Researcher: The target is a HEPN domain-containing protein from the Terrabacteria group, and the binder is a 63-residue minibinder.

Target sequence: MNPLPEHWLRFAREDLRMAELAFEDEIYNQTCFHAHQAIEKALKACLEAEGKLPPRTHKIADLIARVRGLSLSDLEGKSLRMDRFDIPPRYPDALPGMLPEGWPGRAEALEALDRAREALRRVEALR

Starting binder: MSEREFKSPEERDDYYYRFARIYFKMLKSGLRLSPEERESLDESIRQLPPEQRERLAAEFADL

A model of the two together, with the target as the first chain:
């Protein structure tokens, strides 16, 4: 397996930090958006390390199905919940990280943040 | 419609203030913004009342 692409990991770490800052400031849709982005980028790092081109998809479930070098089975069911967030462009007037029923609350944001922390921890352990 | 609802202009202003504040905290920690993130920050700042822009400038004057 090739080394993990450092630029994808750097982007993933930055999104995780953004999610943490958003959670501290109680902006829960931004927490969910950046948590989703952190997971997406961490999985794209794994795909590139396996010699695969990162697909254009933003769905975590599609990325998990393609990654082979890491056990993510416990995240697959939970990744379907992550993909429920509306992930539009990163402009603030687009209100990313929303649920179909509206604003995510603290519980939804904490769950998303914990998922991103775990995913990045596992990917980082491959170094 | 319901997915973008702010209860008041004050709530919307508070949201964009806190959104901009997150990006300034990132810059203060030494992280760089992508061109897309920079544009989002600039748009958030443009939507703020002048007094809130001055608050951000004062808080992050060392950037």
């Amino acid at each position: 397996m090739n080394p993990l692409p450092e630029h994808w990991l750097r982007f993933a770490r930055e999104d995780l930090r953004m999610a943490e800052l958003a959670f501290e400031d109680e902006i829960y849709n931004q927490t969910c958006f950046h948590a989703h982005q952190a997971i997406e980028k961490a999985l794209k790092a794994c795909l590139e390390a396996e010699g695969k081109l990162p697909p254009r998809t933003h769905k975590i479930a599609d990325l998990i199905a393609r990654v082979r070098g890491l056990s993510l089975s416990d995240l697959e069911g939970k990744s379907l919940r992550m993909d429920r967030f509306d992930i539009p462009p990163r402009y603030p007037d687009a209100l990313p990280g929303m649920l179909p029923e509206g604003w995510p609350g603290r519980a939804e944001a904490l769950e998303a943040l914990d998922r991103a922390r775990e995913a990045l921890r596992r990917v980082e352990a491959l170094r | 419609m319901s997915e973008r609802e702010f209860k008041s202009p004050e709530e919307r202003d508070d949201y964009y203030y806190r959104f901009a504040r997150i990006y300034f905290k990132m810059l203060k920690s030494g992280l760089r913004l992508s061109p897309e993130e920079r544009e989002s920050l600039d748009e958030s700042i443009r939507q703020l009342p002048p007094e809130q822009r001055e608050r951000l400038a004062a808080e992050f004057a060392d950037l």

Where do they meet?

Modeller: On a helical face of the target, where Met18 and Leu21 lie among the acidic Glu14, Asp15 and Asp25, and on loops carrying Ile27, Tyr91, Leu95 and Trp103. Every structure and binding outcome here is a computed prediction, not a measurement. Each step is compared with the reference, the best design so far.

Researcher: Met26, in the binder's first helix, rests against target Arg17, Met18 and Leu21. Is the Met26Glu variant predicted to bind less well than the starting design?

Modeller: Yes, less well, and it has no reliable pose. A carboxylate is probably a poor partner for the nonpolar surface that methionine covers.

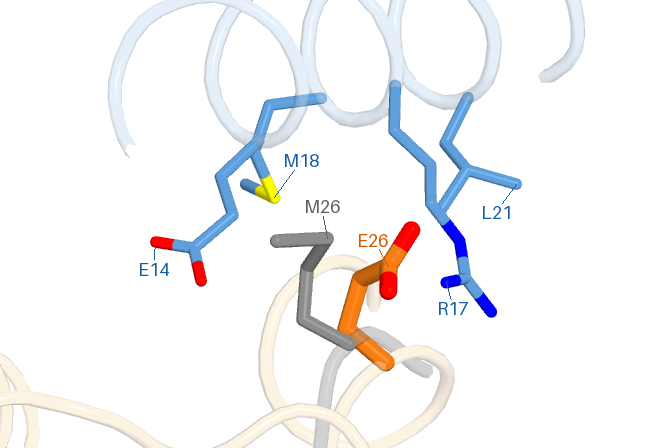
Met26Glu, with the old side chain in gray, the new in orange, and target Glu14, Arg17, Met18 and Leu21 in blue. These views use one predicted model apiece and draw its polar contacts as dashes; the text counts only contacts that most of the models share.

Researcher: Arg21, on the same helix, forms a salt bridge with target Asp25. Would Arg21His strengthen the predicted grip?

Modeller: No, it weakens it, and the binder's placement becomes uncertain. Histidine is shorter and mostly neutral, so it likely cannot replace that bridge.

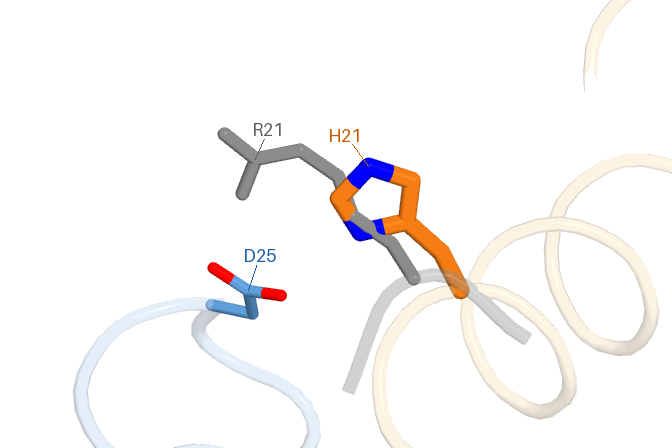
Arg21His beside target Asp25.

Researcher: Binder Lys25, a turn along, also pairs with target Asp25 and lies against Leu21. Tell me plainly whether Lys25Asn helps or harms predicted binding.

Modeller: It harms it. No dependable pose emerges, but asparagine lacks both the charge and the long hydrocarbon stem that seem to suit those partners.

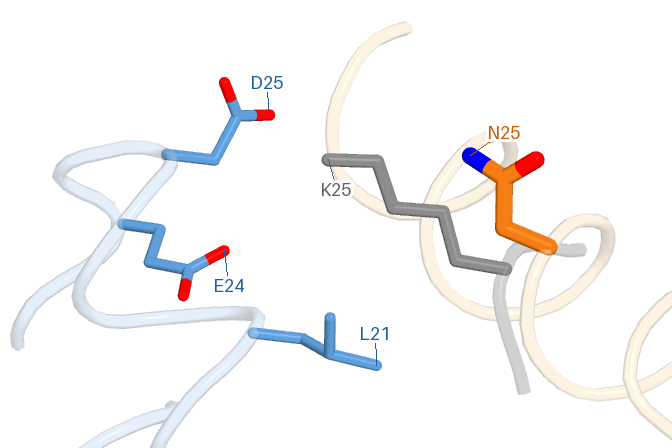
Lys25Asn with target Leu21, Glu24 and Asp25.

Researcher: Phe19, in the binder's first helix, touches target Gln30. Is the Phe19Leu variant expected to bind less well?

Modeller: No, it is predicted to bind better and becomes the reference. Leucine still touches Gln30, but the binder shifts: its Glu5 gains contacts with target Tyr91 and Trp103, while its Arg18 loses a hydrogen bond to the Asp25 backbone and its Leu31 leaves Glu14. The smaller side chain may let the helix settle more comfortably.

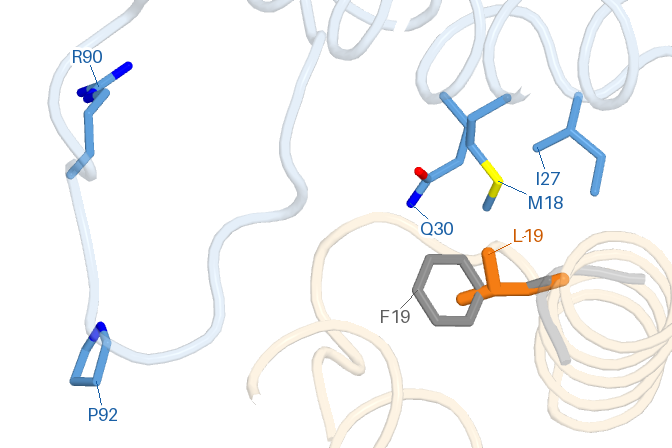
Phe19Leu with target Met18, Ile27 and Gln30.

Researcher: The binder's loop residue Glu5 now hydrogen-bonds to target Tyr91 and touches Leu95, Met98 and Trp103. Would Glu5Tyr tighten the modelled grip?

Modeller: No, predicted binding stays roughly where it is, so the reference stands. Tyrosine adds contact with target Ala94 and keeps a backbone hydrogen bond to Trp103, but loses the bond to Tyr91. These changes may cancel.

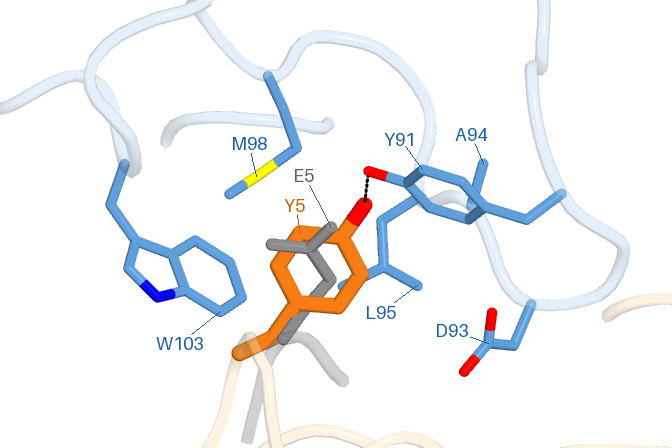
Glu5Tyr with target Tyr91, Ala94, Leu95, Met98 and Trp103.

Researcher: Arg18, in the binder's first helix, leans on target Ile27. Does Arg18His help or harm predicted binding?

Modeller: It helps, and is carried forward. Histidine lies against both Ile27 and Asp25 of the target, although binder Glu5 loses its bond to Tyr91. A compact ring may fit here better than a long, flexible chain.

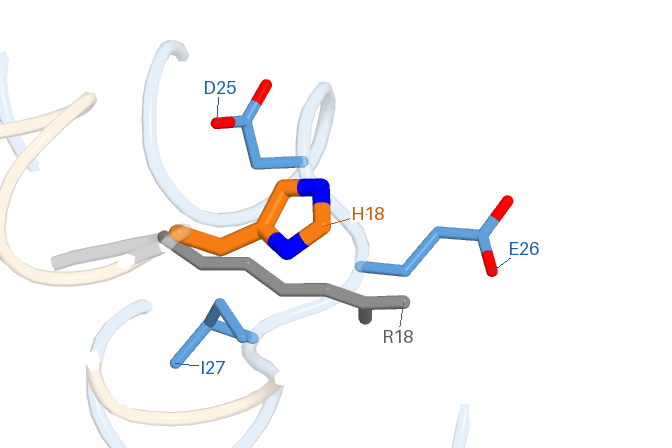
Arg18His with target Asp25, Glu26 and Ile27.

Researcher: Binder Glu5 still touches target Met98 and Trp103, while Asp42, in the binder's second helix, has no lasting contact. Is a variant with Glu5Asp and Asp42Val predicted to bind less well?

Modeller: No, about as well, and neither substitution is kept. Asp5 adds a hydrogen bond to target Tyr91 and contact with Leu95, while Val42 finds no steady partner. The added contacts bring the pair no evident benefit.

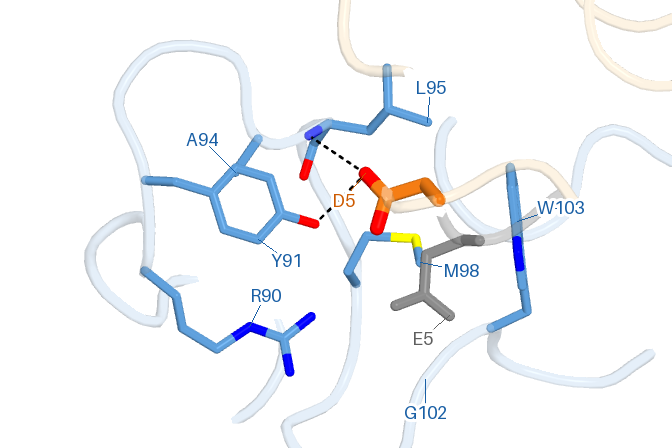
Glu5Asp with target Tyr91, Leu95, Met98 and Trp103.

Researcher: Would Arg21Asn, at the binder's salt bridge to target Asp25, strengthen the computed grip?

Modeller: No, it weakens it. Asparagine only grazes Asp25, binder His18 loses its contact there, and binder Glu5 no longer nestles against Met98 and Trp103. The bridge may steady the interface well beyond its own position.

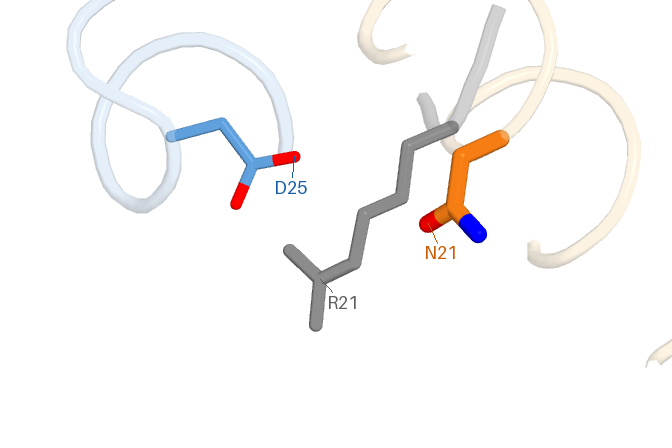
Arg21Asn beside target Asp25.

Researcher: With His18 in place and binder Glu5 against target Met98 and Trp103, does Glu5Tyr help or harm predicted binding?

Modeller: Neither, really, so Glu5 stays. Tyrosine adds target Ala94 and Leu95 to its contacts. Glutamate, aspartate and tyrosine all keep the backbone hydrogen bond to Trp103, which may matter more than the side chain.

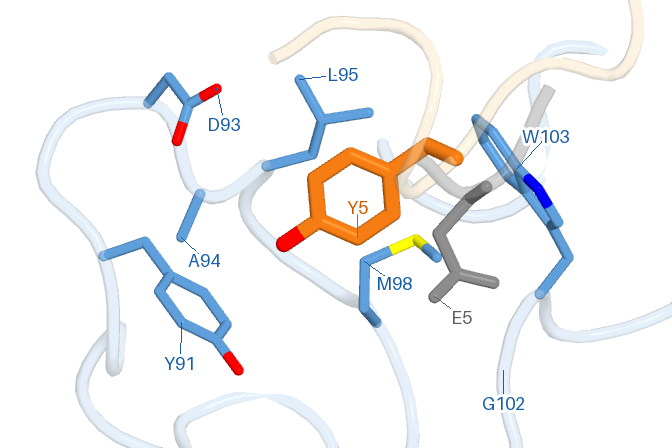
Glu5Tyr with target Ala94, Leu95, Met98 and Trp103.

Researcher: Next in that binder loop, Phe6 sits against target Leu95 and Trp103. Does the Phe6Leu variant bind less well in the predictions?

Modeller: Yes, less well. Leucine touches the same residues, but binder Glu5 loses its backbone bond to Trp103 and its contact with Met98. The broad aromatic ring probably holds the loop in place better.

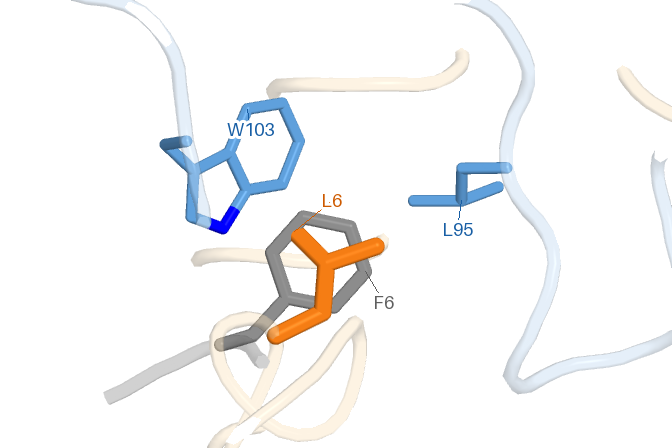
Phe6Leu with target Leu95 and Trp103.

Researcher: Binder Arg21 and Lys25 both pair with target Asp25, and Lys25 also covers Leu21. Would Arg21His with Lys25Tyr strengthen the predicted grip?

Modeller: No, it weakens it greatly, leaving no trustworthy pose. Removing both positive partners of Asp25 is the likely cause, though this step does not isolate the tyrosine's effect.

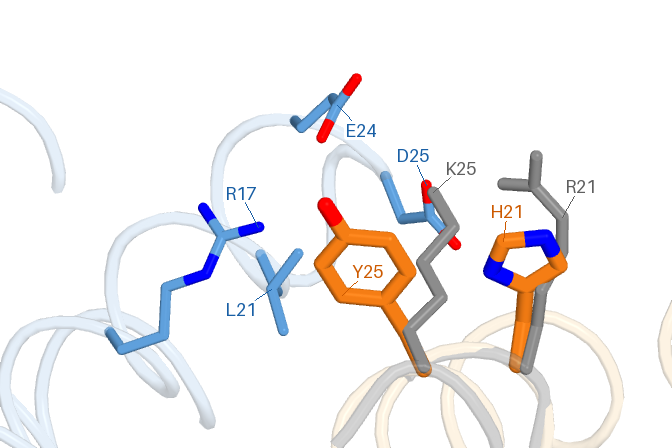
Arg21His and Lys25Tyr, overlaid on the earlier design's pose, with target Arg17, Leu21, Glu24 and Asp25.

Researcher: Ser2, in the binder's opening loop, touches target Asp93. Tell me plainly whether Ser2Asn helps or harms expected binding.

Modeller: Neither, really, and the reference is unchanged. Asparagine touches Asp93 too, so either small polar residue seems adequate.

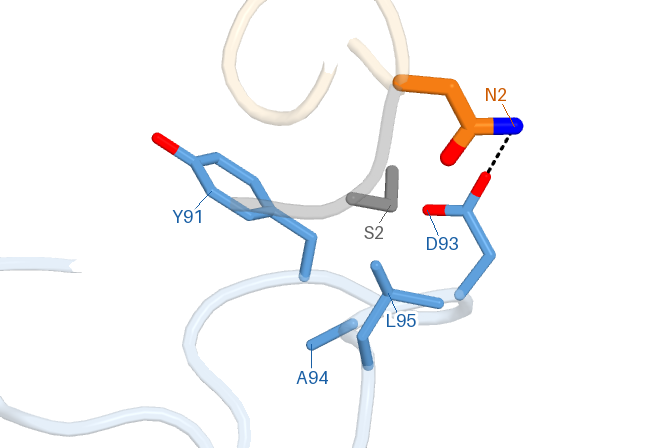
Ser2Asn with target Tyr91, Asp93, Ala94 and Leu95.

Researcher: Arg21Lys changes the binder arginine that bridges to target Asp25. Is this variant predicted to bind less well?

Modeller: Yes, less well. Lysine makes only glancing contact with Asp25. Positive charge alone appears insufficient, and the bridge probably needs arginine's longer reach and forked guanidinium group.

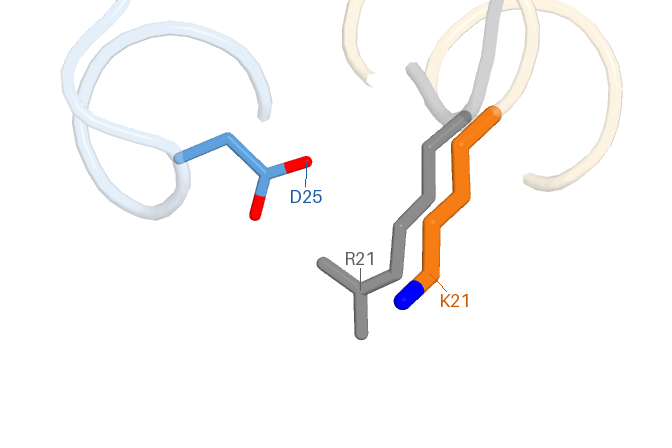
Arg21Lys beside target Asp25.

Researcher: Would Phe6Lys, where the binder's loop rests on target Leu95 and Trp103, strengthen the modelled grip?

Modeller: No, it weakens it. Lysine has no stable target contact, and binder Glu5 loses packing against Met98 and Trp103. Binder Pro9 reaches Trp103 and His18 hydrogen-bonds to Asp25, without making up the loss. This nonpolar patch seems to prefer a ring to a charge.

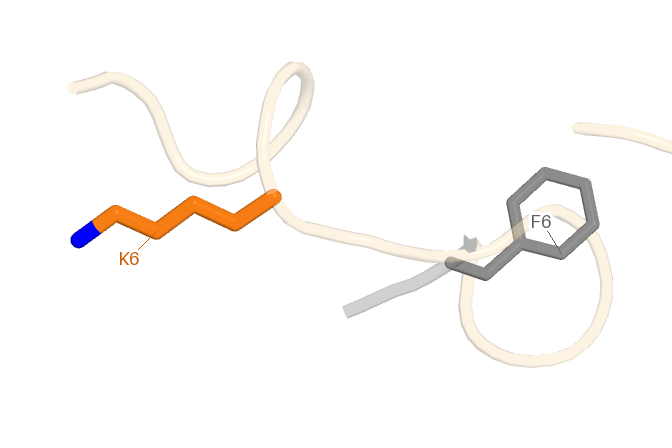
Phe6Lys, with the old binder overlaid on the new pose and no target residue near enough to draw.

Researcher: Ser34, in the loop between the binder's first two helices, has no regular target partner. Does Ser34Tyr help or harm predicted binding?

Modeller: It helps, and joins the reference. Tyrosine hydrogen-bonds to target Asp15, Gln37 and Lys41 and lies against Phe33 and His34. The binder shifts, bringing its Glu37 into a hydrogen bond with target His34 and its Leu31 onto Met18, while its Glu5 loses the backbone bond to Trp103. Tyrosine likely spans a gap that serine cannot, offering both a ring and a hydroxyl.

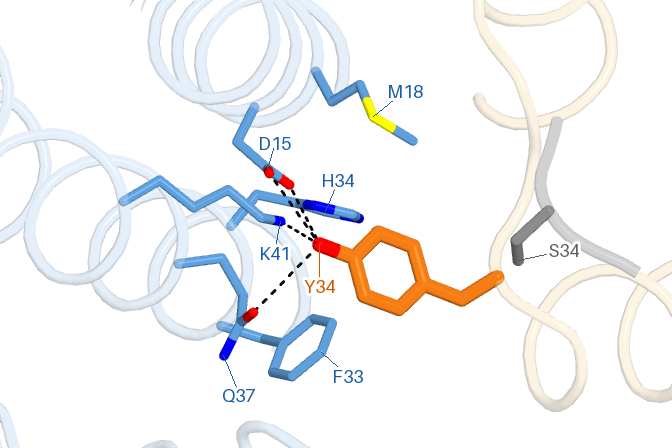
Ser34Tyr with target Asp15, Phe33, His34, Gln37 and Lys41.

Researcher: Binder Leu19 now touches target Leu95, and Lys25 bridges to target Glu24 and Asp25. Is a variant with Leu19Pro and Lys25Glu predicted to bind less well?

Modeller: Yes, far less well, and it cannot be placed reliably. Proline may disrupt the first helix, and glutamate would face two like charges. Either or both could be responsible.

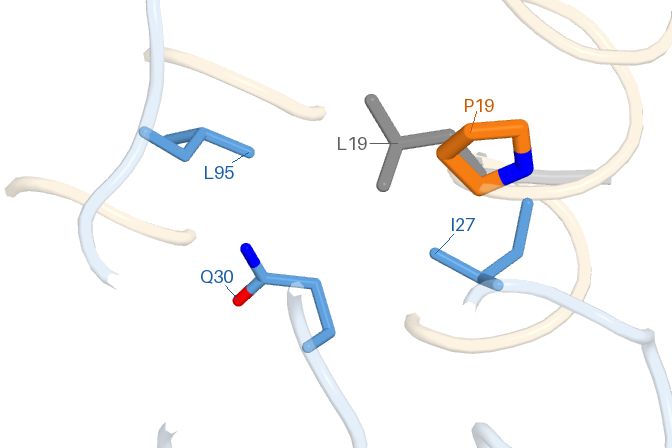
Leu19Pro, overlaid on the earlier design's pose, with target Ile27, Gln30 and Leu95.

Researcher: Ile22, in the binder's first helix, touches target Ala22, Asp25, Ile27 and Gln30. Glu37, in its second, hydrogen-bonds to target His34. Would Ile22Ala with Glu37Met strengthen the predicted grip?

Modeller: Yes, it strengthens it, and both are kept. The new alanine meets target Met18 and Leu21, and Met37 lies across target Glu14, Asp15, Met18 and His34. As the pose shifts, binder Glu5 regains its bonds to Tyr91 and Trp103, while Lys25 gives up target Glu24. Alanine may let the helix sit closer, and methionine removes a negative charge near target acids, but neither substitution can be credited alone.

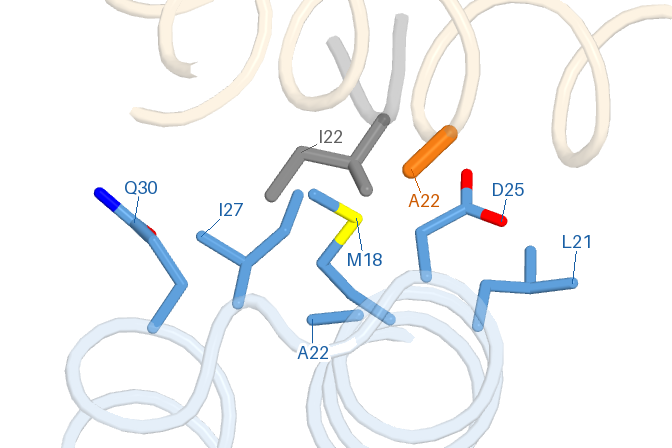
Ile22Ala with target Met18, Leu21, Ala22, Asp25, Ile27 and Gln30.

Researcher: Pro35, at the start of the binder's second helix, has no persistent target contact. Tell me plainly whether Pro35Lys helps or harms predicted binding.

Modeller: It harms it greatly, and no credible pose remains. Direct contacts do not explain this. Proline's rigidity may help start the helix and position the neighbouring Tyr34.

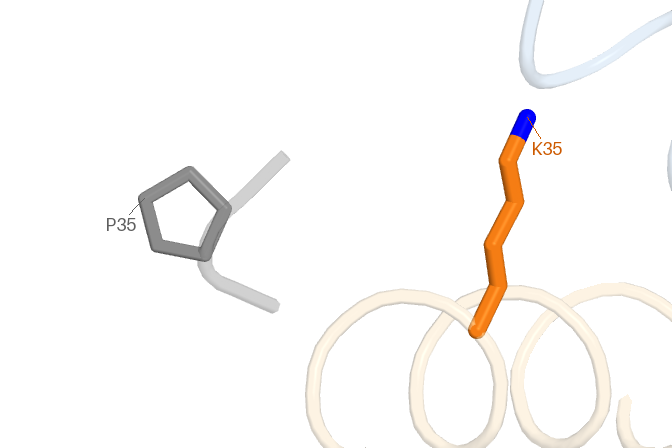
Pro35Lys, overlaid on the earlier design's pose, with no target residue near enough to draw.

Researcher: Which design comes out best overall?

Modeller: The one carrying Phe19Leu, Arg18His, Ser34Tyr, Ile22Ala and Glu37Met. It is predicted to bind far better than the start, with a confidently modelled interface.

Final binder: MSEREFKSPEERDDYYYHLARAYFKMLKSGLRLYPEMRESLDESIRQLPPEQRERLAAEFADL

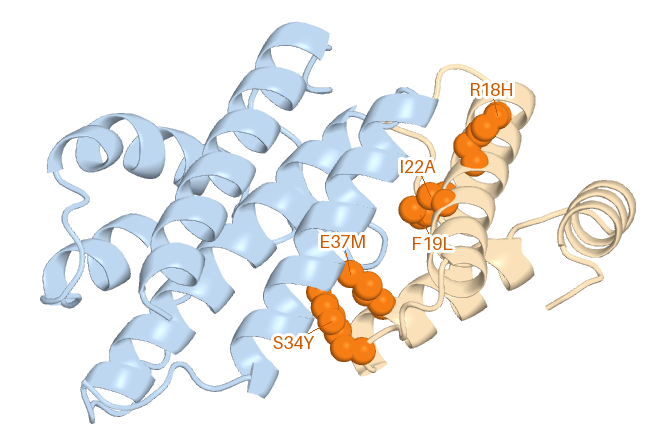
The whole final complex, with the target pale blue, the binder pale orange, and side chains that differ from the start as orange spheres.

Researcher: What does this target want from a binder?

Modeller: The predictions favor Arg21 and Lys25 on the binder as partners for target Asp25. They favor nonpolar cover for target Met18 and Leu21, supplied by Met26, and an aromatic Phe6 against target Leu95 and Trp103. Binder Tyr15 hydrogen-bonds to target Asn29 and Gln30, though no substitution tests its importance.

Along the binder's first helix, they prefer the more compact His18 and Leu19. Around target Glu14 and Asp15, they favor Tyr34, which ends up hydrogen-bonded to both, and uncharged Met37, whose support comes only in combination with the small Ala22. Binder positions 2 and 5 tolerate the substitutions tried.

They argue against replacing Arg21, even with lysine, removing the positive charge at 25, or putting glutamate at 26 or leucine or lysine at 6. Proline within the first helix is suspect, whereas Pro35 is worth keeping despite having no steady contact with the target.